# Substitutions in an antibody Fv against a DUF6877 domain-containing protein

The target, a DUF6877 domain-containing protein from Bacillales: MTKQQVDQAISELISEYVFPFEALVDVHTRLLGCTGVHYAAQQLRYLQNLVNAGMAKKRGETIES

The starting Fv: VH: QVQLVQSGAEVKKPGSSVKVSCKASGGSSDDNIYSWVRQAPGQGLEWMGWIEDAFDTENYAQKFQGRVIITADESSNTAYMELNSLKSEDTAVYYCAKVKFEFTISGPPTLYAVLDIWGQGTMVTVSS VL: DIVLTQTPLSLPVSLGDQASISCRSSQSIRLRSGLNFLHWYLQKPGQSPKLLIYKVSNRASGVPDRFSGSGSGTDFTLKISRVEAEDLGVYFCSQTSLSLRFTFGAGTKLELK

Computed backbone of the complex, before any changes:
Amino acid sequence: MTKQQVDQAISELISEYVFPFEALVDVHTRLLGCTGVHYAAQQLRYLQNLVNAGMAKKRGETIES
Amino acid sequence: QVQLVQSGAEVKKPGSSVKVSCKASGGSSDDNIYSWVRQAPGQGLEWMGWIEDAFDTENYAQKFQGRVIITADESSNTAYMELNSLKSEDTAVYYCAKVKFEFTISGPPTLYAVLDIWGQGTMVTVSS
Amino acid sequence: DIVLTQTPLSLPVSLGDQASISCRSSQSIRLRSGLNFLHWYLQKPGQSPKLLIYKVSNRASGVPDRFSGSGSGTDFTLKISRVEAEDLGVYFCSQTSLSLRFTFGAGTKLELK
Repeated sequence: MTKQQVDQAISELISEYVFPFEALVDVHTRLLGCTGVHYAAQQLRYLQNLVNAGMAKKRGETIES
Repeated sequence: QVQLVQSGAEVKKPGSSVKVSCKASGGSSDDNIYSWVRQAPGQGLEWMGWIEDAFDTENYAQKFQGRVIITADESSNTAYMELNSLKSEDTAVYYCAKVKFEFTISGPPTLYAVLDIWGQGTMVTVSS
Repeated sequence: DIVLTQTPLSLPVSLGDQASISCRSSQSIRLRSGLNFLHWYLQKPGQSPKLLIYKVSNRASGVPDRFSGSGSGTDFTLKISRVEAEDLGVYFCSQTSLSLRFTFGAGTKLELK
């Protein structure tokens, strides 16, 4: 994947799920000084792992009364 | 438009506790972070802490660690701030505010947060 | 620990004057990206604070273009090109850390001469 494709995938994932704020801080901090596509792909994988582990909430989930 | 409505003014004795409520209305949101800020008479703003409603995680300013308890009830869209062992120096207006943050990775990665929407404030007076 | 020092603490003006308020950080808050998480709030008499400027120079919704912000690193400035009566109140600079911790300057009271 290109850097642009990885960045787009990260953006789409964050638009679909609410992540803990600390997770977003971690991703931001890791990306702040890093320009490589490999490192960006690691951040995408990190966020996907949080979703798979049930540590993120899908946006707009239905509320039961 | 989201609005934050706080509980009414309180008069307390030293050594007691106060619990201020902050109810959000006028919209829905998937990610709510409520922050508490106080302002002593004639003085500036002092950040106390925040809570991330969706995950029940909180963060406190070091000055208030051990005395403040910030909680939220997601079902009622209400946040609470409890301050224990009150002293006369705790006399202040207590504000809740909703944090707005934005995270982008386009170009340089950006994560910033501001106190966007503020409640009307709750005066807490601590006197003997 | 970041300390924000505002000057002046009191700024008497006549309506129509240009006003300038300084905020100095005890250490640089510029990130490697060049960004500075420095914001300005206005508290009008009897009201809650309201966001005025975020990220140094971006005006919040509904804020007139007579307000401008500038600066980087340690030195930041808020300018009002032509003061109106609705601009009176206390201006606070604020810094947000990467861990969502907020700090405020002591405030600058903009008041009539």

The site had a helical face, where CDR-H3 lay against target residues I10, I14, F21, L24, V25, H28 and L31. Beside it, CDR-H1 and CDR-H2 met the target's V18–P20 loop and a basic loop containing K57 and R59.

Binder residues are marked VH or VL and numbered sequentially along each chain; unmarked residues belong to the target. All structures and binding outcomes here were computed, and none was measured. Each trial modified the baseline, meaning the best design up to that point.

## Trial 1: VH I105V

VH I105, in CDR-H3, rested against D7, I10 and L31. What shortening it to valine produced was tighter predicted binding, and the variant became the baseline. Valine reached the same residues, so the contacts did not explain the gain; the smaller branched side chain may simply have fitted more easily.

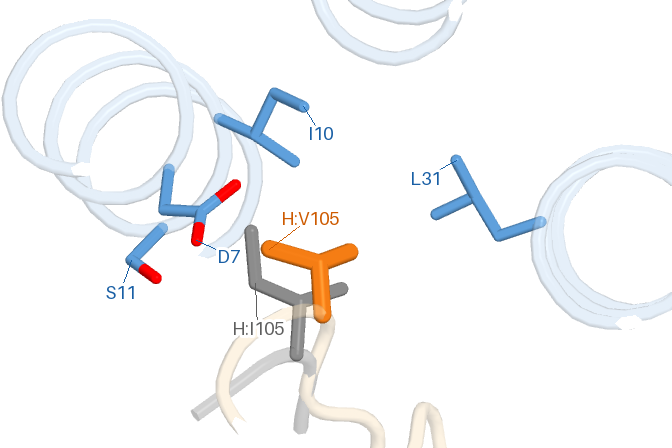
VH I105V near D7, I10, S11 and L31, with the old side chain gray, the new one orange and target residues blue. Dashes in these pictures mark polar contacts in a single prediction; the text follows the consensus of the predictions, so the two can differ.

## Trial 2: VH D31E, VH F101L, VL L98I and VL S99N

VH D31 touched V18 and formed a salt bridge with R59, while VH F101 lay against F21 and L24. In CDR-L3, VL L98 grazed F21, V25, H28 and T29, and VL S99 grazed F21.

The variant's predicted grip neither tightened nor loosened appreciably, so the baseline stood. VH E31 had no steady contact, VH L101 kept only F21, and both VL positions remained peripheral. VH A54 and VH F55 also lost K57. Either these contacts mattered little or the substitutions offset one another.

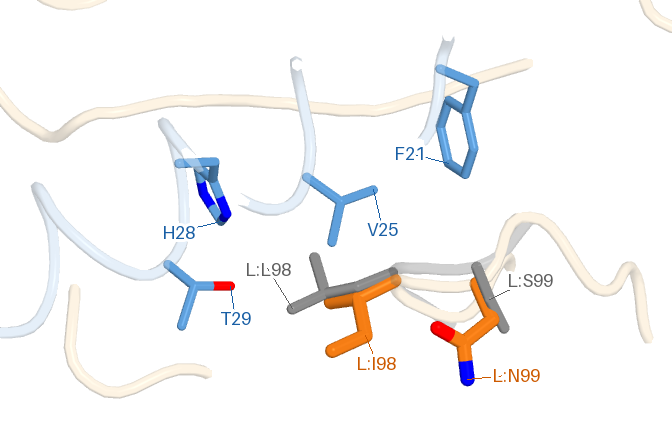
VL L98I and VL S99N near F21, V25, H28 and T29.

## Trial 3: VH F103N

The ring of VH F103 sat among I14, L24, V27 and H28. When asparagine was modeled there, the complex was greatly destabilized, and the substitution was discarded. Only the H28 contact survived. A short polar amide probably could not cover the hydrophobic patch formed by the other residues.

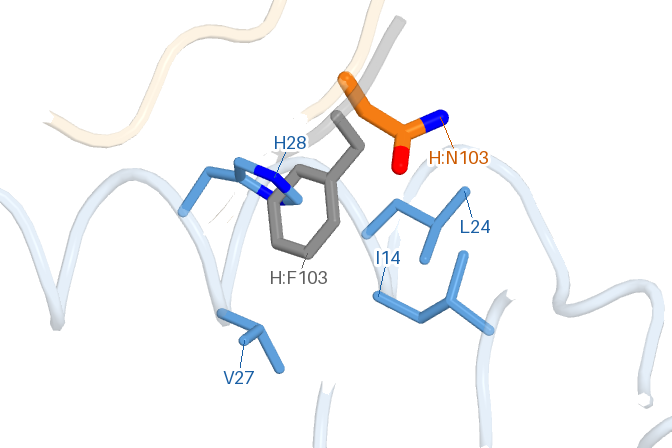
VH F103N with I14, L24, V27 and H28.

## Trial 4: VH D30F

VH D30, in CDR-H1, lay against R59 and hydrogen-bonded to the G60 backbone. Phenylalanine produced weaker predicted binding and was not kept. The ring met V18 and K57 instead, VH D31 lost V18, and VH S29 gained I63. The new packing apparently did not repay the loss of a polar link to the target's loop.

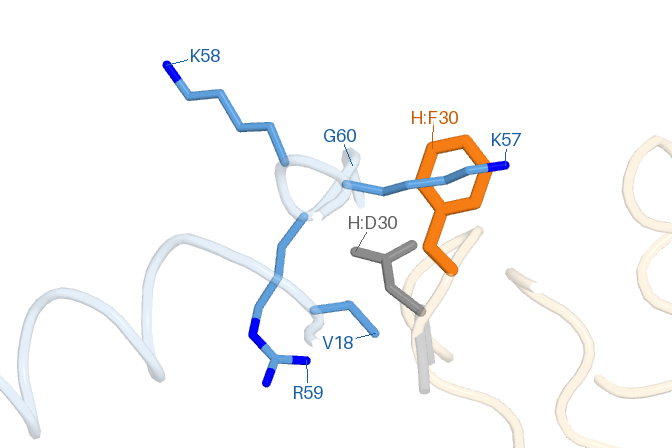
VH D30F with V18 and the K57–G60 stretch.

## Trial 5: VH E52Q, VH F55Y, VH F103L and VL S33N

In CDR-H2, VH E52 touched P20 and F21 and hydrogen-bonded to the F21 backbone, while VH F55 covered V18, F19, P20 and K57. VH F103 occupied its hydrophobic patch, and VL S33 skimmed L32.

The modeled grip loosened, and the set was dropped. VH Q52 added a hydrogen bond to the F19 backbone, VH Y55 bonded to the V18 and K57 backbones, and VL N33 settled against L32. However, VH L103 retained only I14, VH V105 lost D7 and I10, and the VH D31 salt bridge disappeared. Poorer CDR-H3 packing may have outweighed the added bonds, though no single substitution could be blamed.

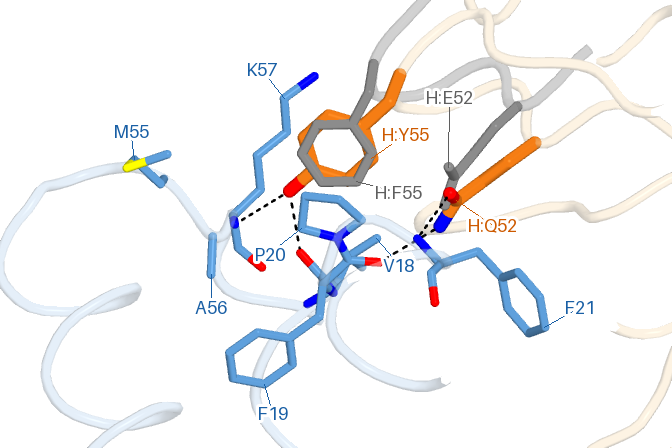
VH F55Y and VH E52Q with V18, F19, P20, F21 and K57.

## Trial 6: VH E52Q

Here only VH E52, the glutamate beside P20 and F21, was replaced. When glutamine was modeled, the complex was stabilized, and this became the baseline.

Glutamine kept the old contacts and added the F19 backbone hydrogen bond, although VH D31 lost its salt bridge to R59. A neutral side chain is cheaper to bury beside nonpolar residues than a carboxylate, which may explain the gain. The loss in trial 5 therefore seemed to arise from the other substitutions or their combination.

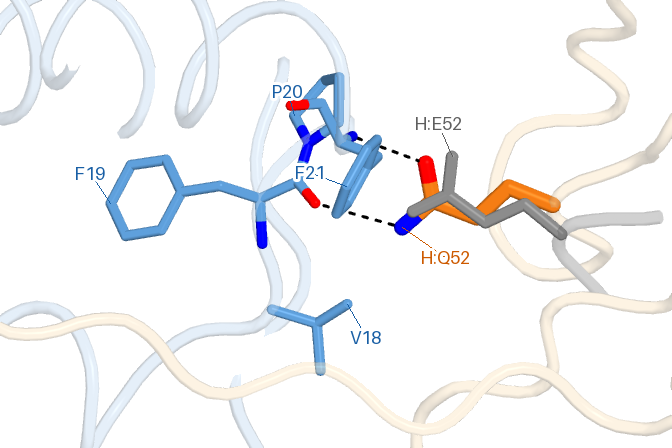
VH E52Q beside V18, F19, P20 and F21.

## Trial 7: VH T110L

VH T110, in CDR-H3, only brushed H28. What leucine produced was weaker predicted binding, so threonine stayed. Leucine was equally marginal, but VH P109 lost its backbone hydrogen bond to H28, VH L111 lost L24, and VL F37 lost H28. The threonine may have helped shape the loop that positioned its neighbors.

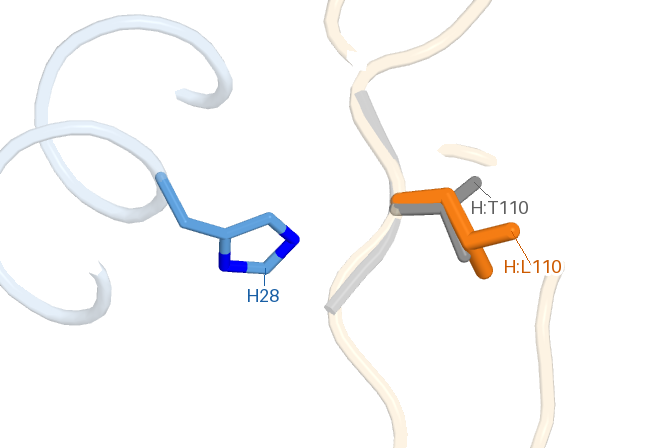
VH T110L near H28.

## Trial 8: VH D31L, VH V105I, VH L111I and VL R32F

In the baseline, VH D31 touched V18, VH V105 met D7, I10 and L31, and VH L111 spanned F21, L24, V25 and H28. VL R32 lay at the margin, by L32 and G33.

The variant's computed grip loosened, and it was set aside. VH L31 kept V18 and VL F32 stayed marginal, but VH I105 missed I10 and VH I111 reached only V25 and H28. VH I33 and VH Q52 also lost F21, and VH F103 lost L24. Thinner coverage of F21 and L24 was a plausible cause, though the substitutions could not be separated.

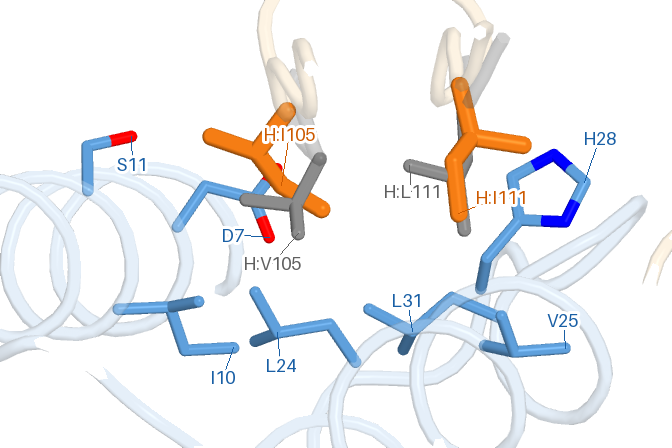
VH V105I and VH L111I with D7, I10, L24, V25, H28 and L31.

## Trial 9: VH D31V

VH D31 had V18 as its steady partner at this stage. With valine modeled in its place, the complex was destabilized, and aspartate was retained. Valine held no steady contact, VH D30 lost R59 and G60, and VH Q52 lost its packing against F21. Because glutamate had also lost contact in trial 2 without an overall penalty, the disturbance of neighbors was the likelier cause.

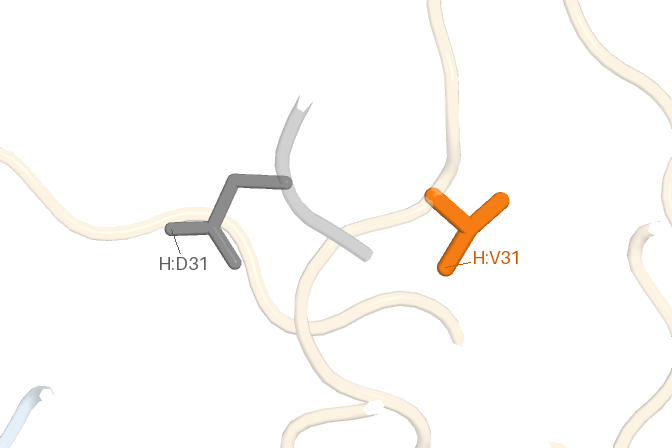
VH D31V, with the old binder laid onto the new pose and no target residue close enough to be drawn.

## Trial 10: VL L98I

VL L98 made glancing contact with V25 and H28. Isoleucine produced essentially unaltered predicted binding and was not adopted. It rested against H28 while VL F37 lost that residue, perhaps an even exchange.

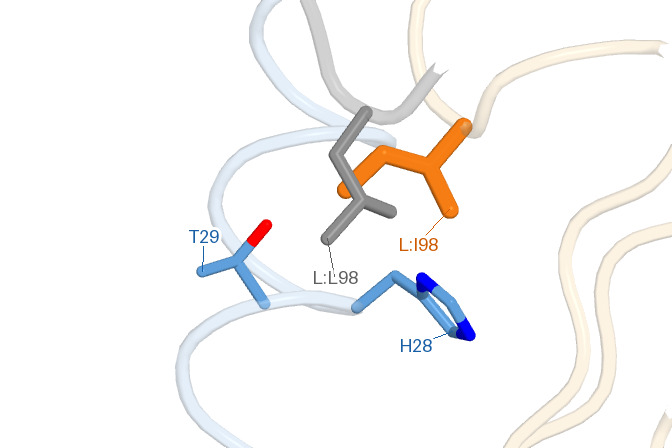
VL L98I near H28 and T29.

## Trial 11: VH D30N and VH F101Y

VH D30 engaged R59 and the G60 backbone, and VH F101 lay against F21 and L24. The predicted grip of this variant tightened, and both substitutions entered the baseline.

VH N30 hydrogen-bonded to the backbones of K58, G60 and E61, while VH Y101 kept the phenylalanine's partners. VH D31 regained its R59 salt bridge and VH P109 gained L32, although packing was lost between VH Q52 and F21, VH V105 and L31, and VL F37 and H28. An amide can both donate and accept hydrogen bonds, which plausibly suited the exposed loop backbone, but neither substitution was tested alone.

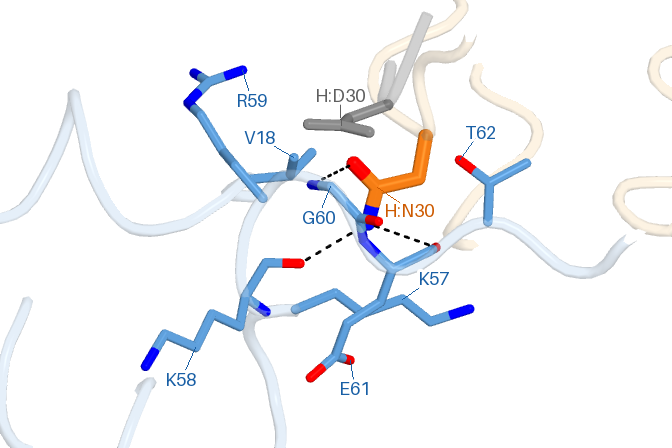
VH D30N with V18 and the K57–T62 stretch.

## Trial 12: VH S28T and VH G107S

VH S28 grazed T62, and VH G107 had no steady partner. When both substitutions were modeled, the complex was largely unaffected, so neither was carried forward from this trial. VH T28 formed a backbone-to-backbone hydrogen bond with T62, and VH S107 still made no lasting contact. A bond at so peripheral a position was apparently worth little.

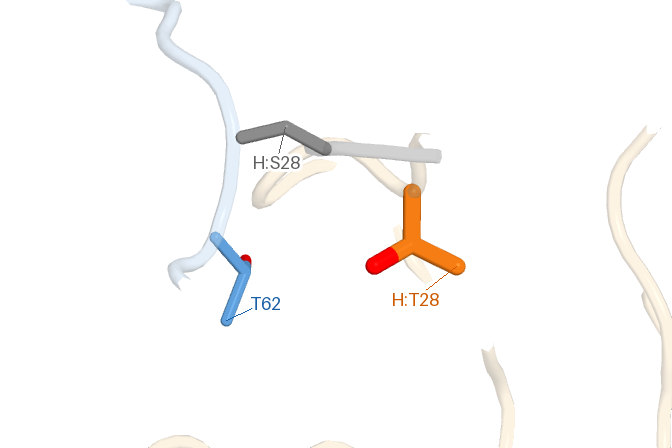
VH S28T beside T62.

## Trial 13: VL S33N

VL S33, in CDR-L1, now rested against L32. Asparagine left predicted binding about the same, and serine stayed. The L32 contact persisted, suggesting that either small polar residue served at this edge.

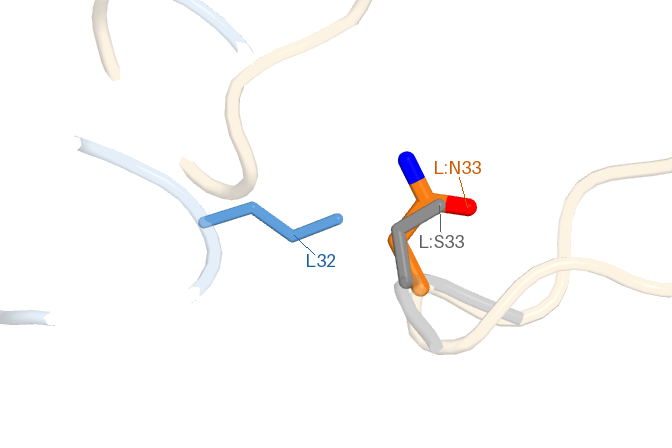
VL S33N beside L32.

## Trial 14: VH S28T, VH F103L, VH P109V and VL R30D

VH S28 skimmed T62, and VH F103 contacted I14, L24, V27 and H28. VH P109 touched L31 and L32 and made a backbone hydrogen bond to H28. VL R30 had no steady contact.

The modeled grip tightened, and the whole set joined the baseline. Unlike in trial 5, VH L103 reached all the phenylalanine's partners. VH V109 lay against H28 and L31 without the hydrogen bond, VH V105 regained L31, and VH L111 lost L24. VH T28 only brushed E61 and I63, and VL D30 made no lasting contact. Replacing proline may have let CDR-H3 settle differently, but the credit could not be assigned.

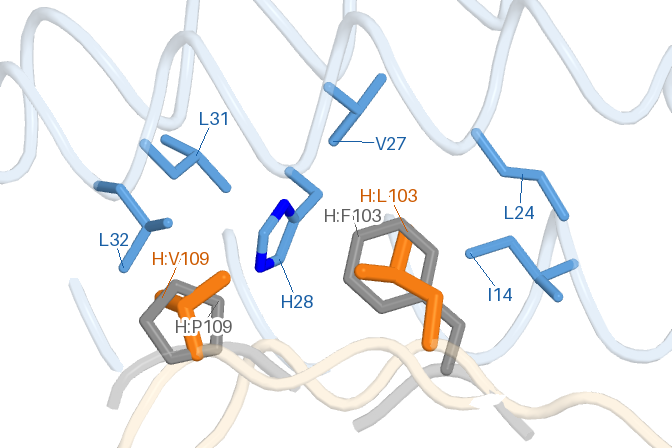
VH F103L and VH P109V with I14, L24, V27, H28, L31 and L32.

## Trial 15: VH Q52H

VH Q52 hydrogen-bonded to the F19 and F21 backbones and touched P20. With histidine modeled there, the complex was about as stable, and glutamine remained. Histidine merely grazed V18, F19 and F21, while VH F55 lost K57 and VH N77 lost I63. Since histidine is also mostly neutral, shedding the negative charge may have mattered more in trial 6 than adding a hydrogen bond.

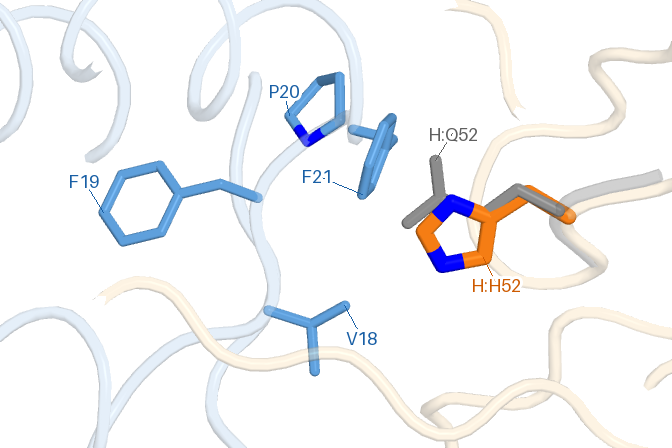
VH Q52H beside V18, F19, P20 and F21.

## Trial 16: VH V105Q, VH V109Y, VL L31F and VL R32W

VH V105 met D7, I10 and L31, and VH V109 met H28 and L31. VL L31 touched H28, while VL R32 brushed L32.

What these larger side chains produced was weaker predicted binding, and none was kept. VH Q105 touched only S11. VH Y109 retained L31 and hydrogen-bonded to D7 and, through its backbone, to H28. Both new VL rings rested on L32, while VH L103 lost L24 and VH N77 lost I63. Uncovering I10 and L24 may have cost more than the new contacts supplied.

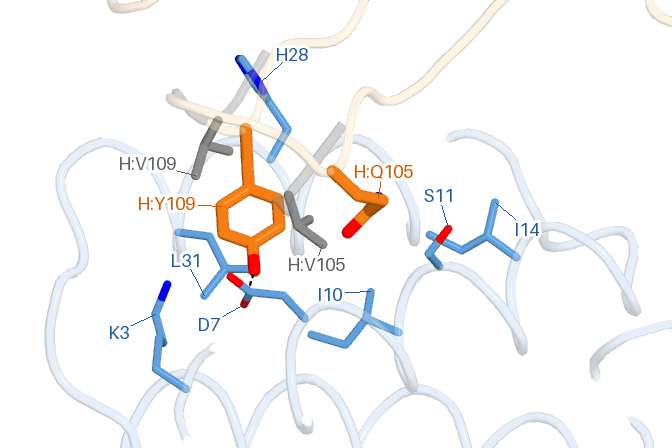
VH V109Y and VH V105Q with D7, I10, S11, H28 and L31.

## Trial 17: VH L111A

VH L111 bridged F21, V25 and H28. The predicted grip of the alanine variant loosened, so leucine was retained. Alanine reached only H28, VH L103 lost I14 and V27, and VH N77 lost I63. VH T104 gained a backbone hydrogen bond to H28, which evidently did not compensate. Leucine's length probably both covered the helix and supported nearby packing.

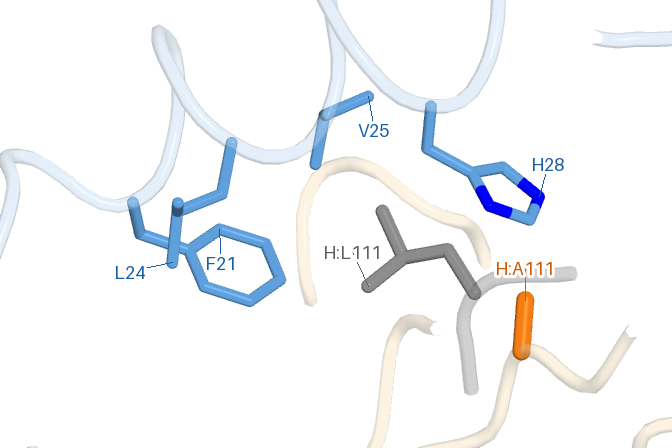
VH L111A with F21, L24, V25 and H28.

## The resulting design

The best design was the baseline from trial 14: VH: QVQLVQSGAEVKKPGSSVKVSCKASGGTSNDNIYSWVRQAPGQGLEWMGWIQDAFDTENYAQKFQGRVIITADESSNTAYMELNSLKSEDTAVYYCAKVKYELTVSGPVTLYAVLDIWGQGTMVTVSS VL: DIVLTQTPLSLPVSLGDQASISCRSSQSIDLRSGLNFLHWYLQKPGQSPKLLIYKVSNRASGVPDRFSGSGSGTDFTLKISRVEAEDLGVYFCSQTSLSLRFTFGAGTKLELK

It carried VH S28T, D30N, E52Q, F101Y, F103L, I105V and P109V, together with VL R30D. It was predicted to bind far better than the starting Fv, and its interface was modeled with confidence.

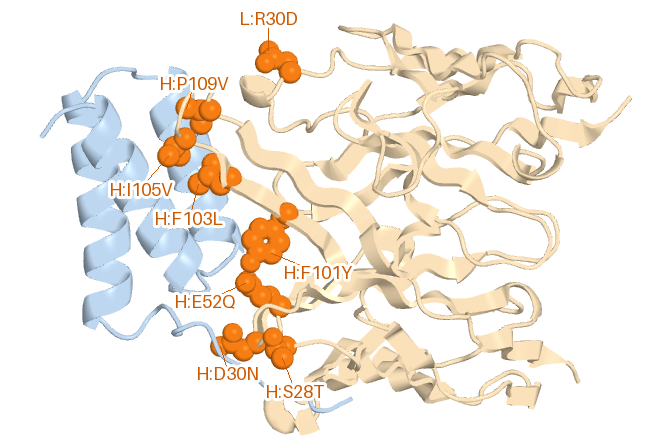
The whole final complex, with the target pale blue, the binder pale orange and the side chains that differ from the start as orange spheres.

## What this target wants from a binder

On the helical face, the predictions favored hydrophobic CDR-H3 side chains of the right size: leucine or phenylalanine at VH 103 against I14, L24 and V27, valine at VH 105 against I10 and L31, and leucine at VH 111 across F21, V25 and H28. The best design also had an aromatic ring at VH 101 over F21 and L24, and valine at VH 109.

Along the target's loops, they favored a neutral polar residue at VH 52 and a small hydrogen-bonding one at VH 30, with aspartate kept at VH 31 near R59. VH F55 covered V18–P20, and VH E74 paired with K57. VL contributed mainly at the edge, where conservative changes made little predicted difference.

The predictions argued against a small polar residue at VH 103, truncation at VH 111, and the hydrophobic replacements tried singly at VH 30, VH 31 and VH 110. Added hydrogen bonds did not rescue designs that had lost hydrophobic packing on the helices.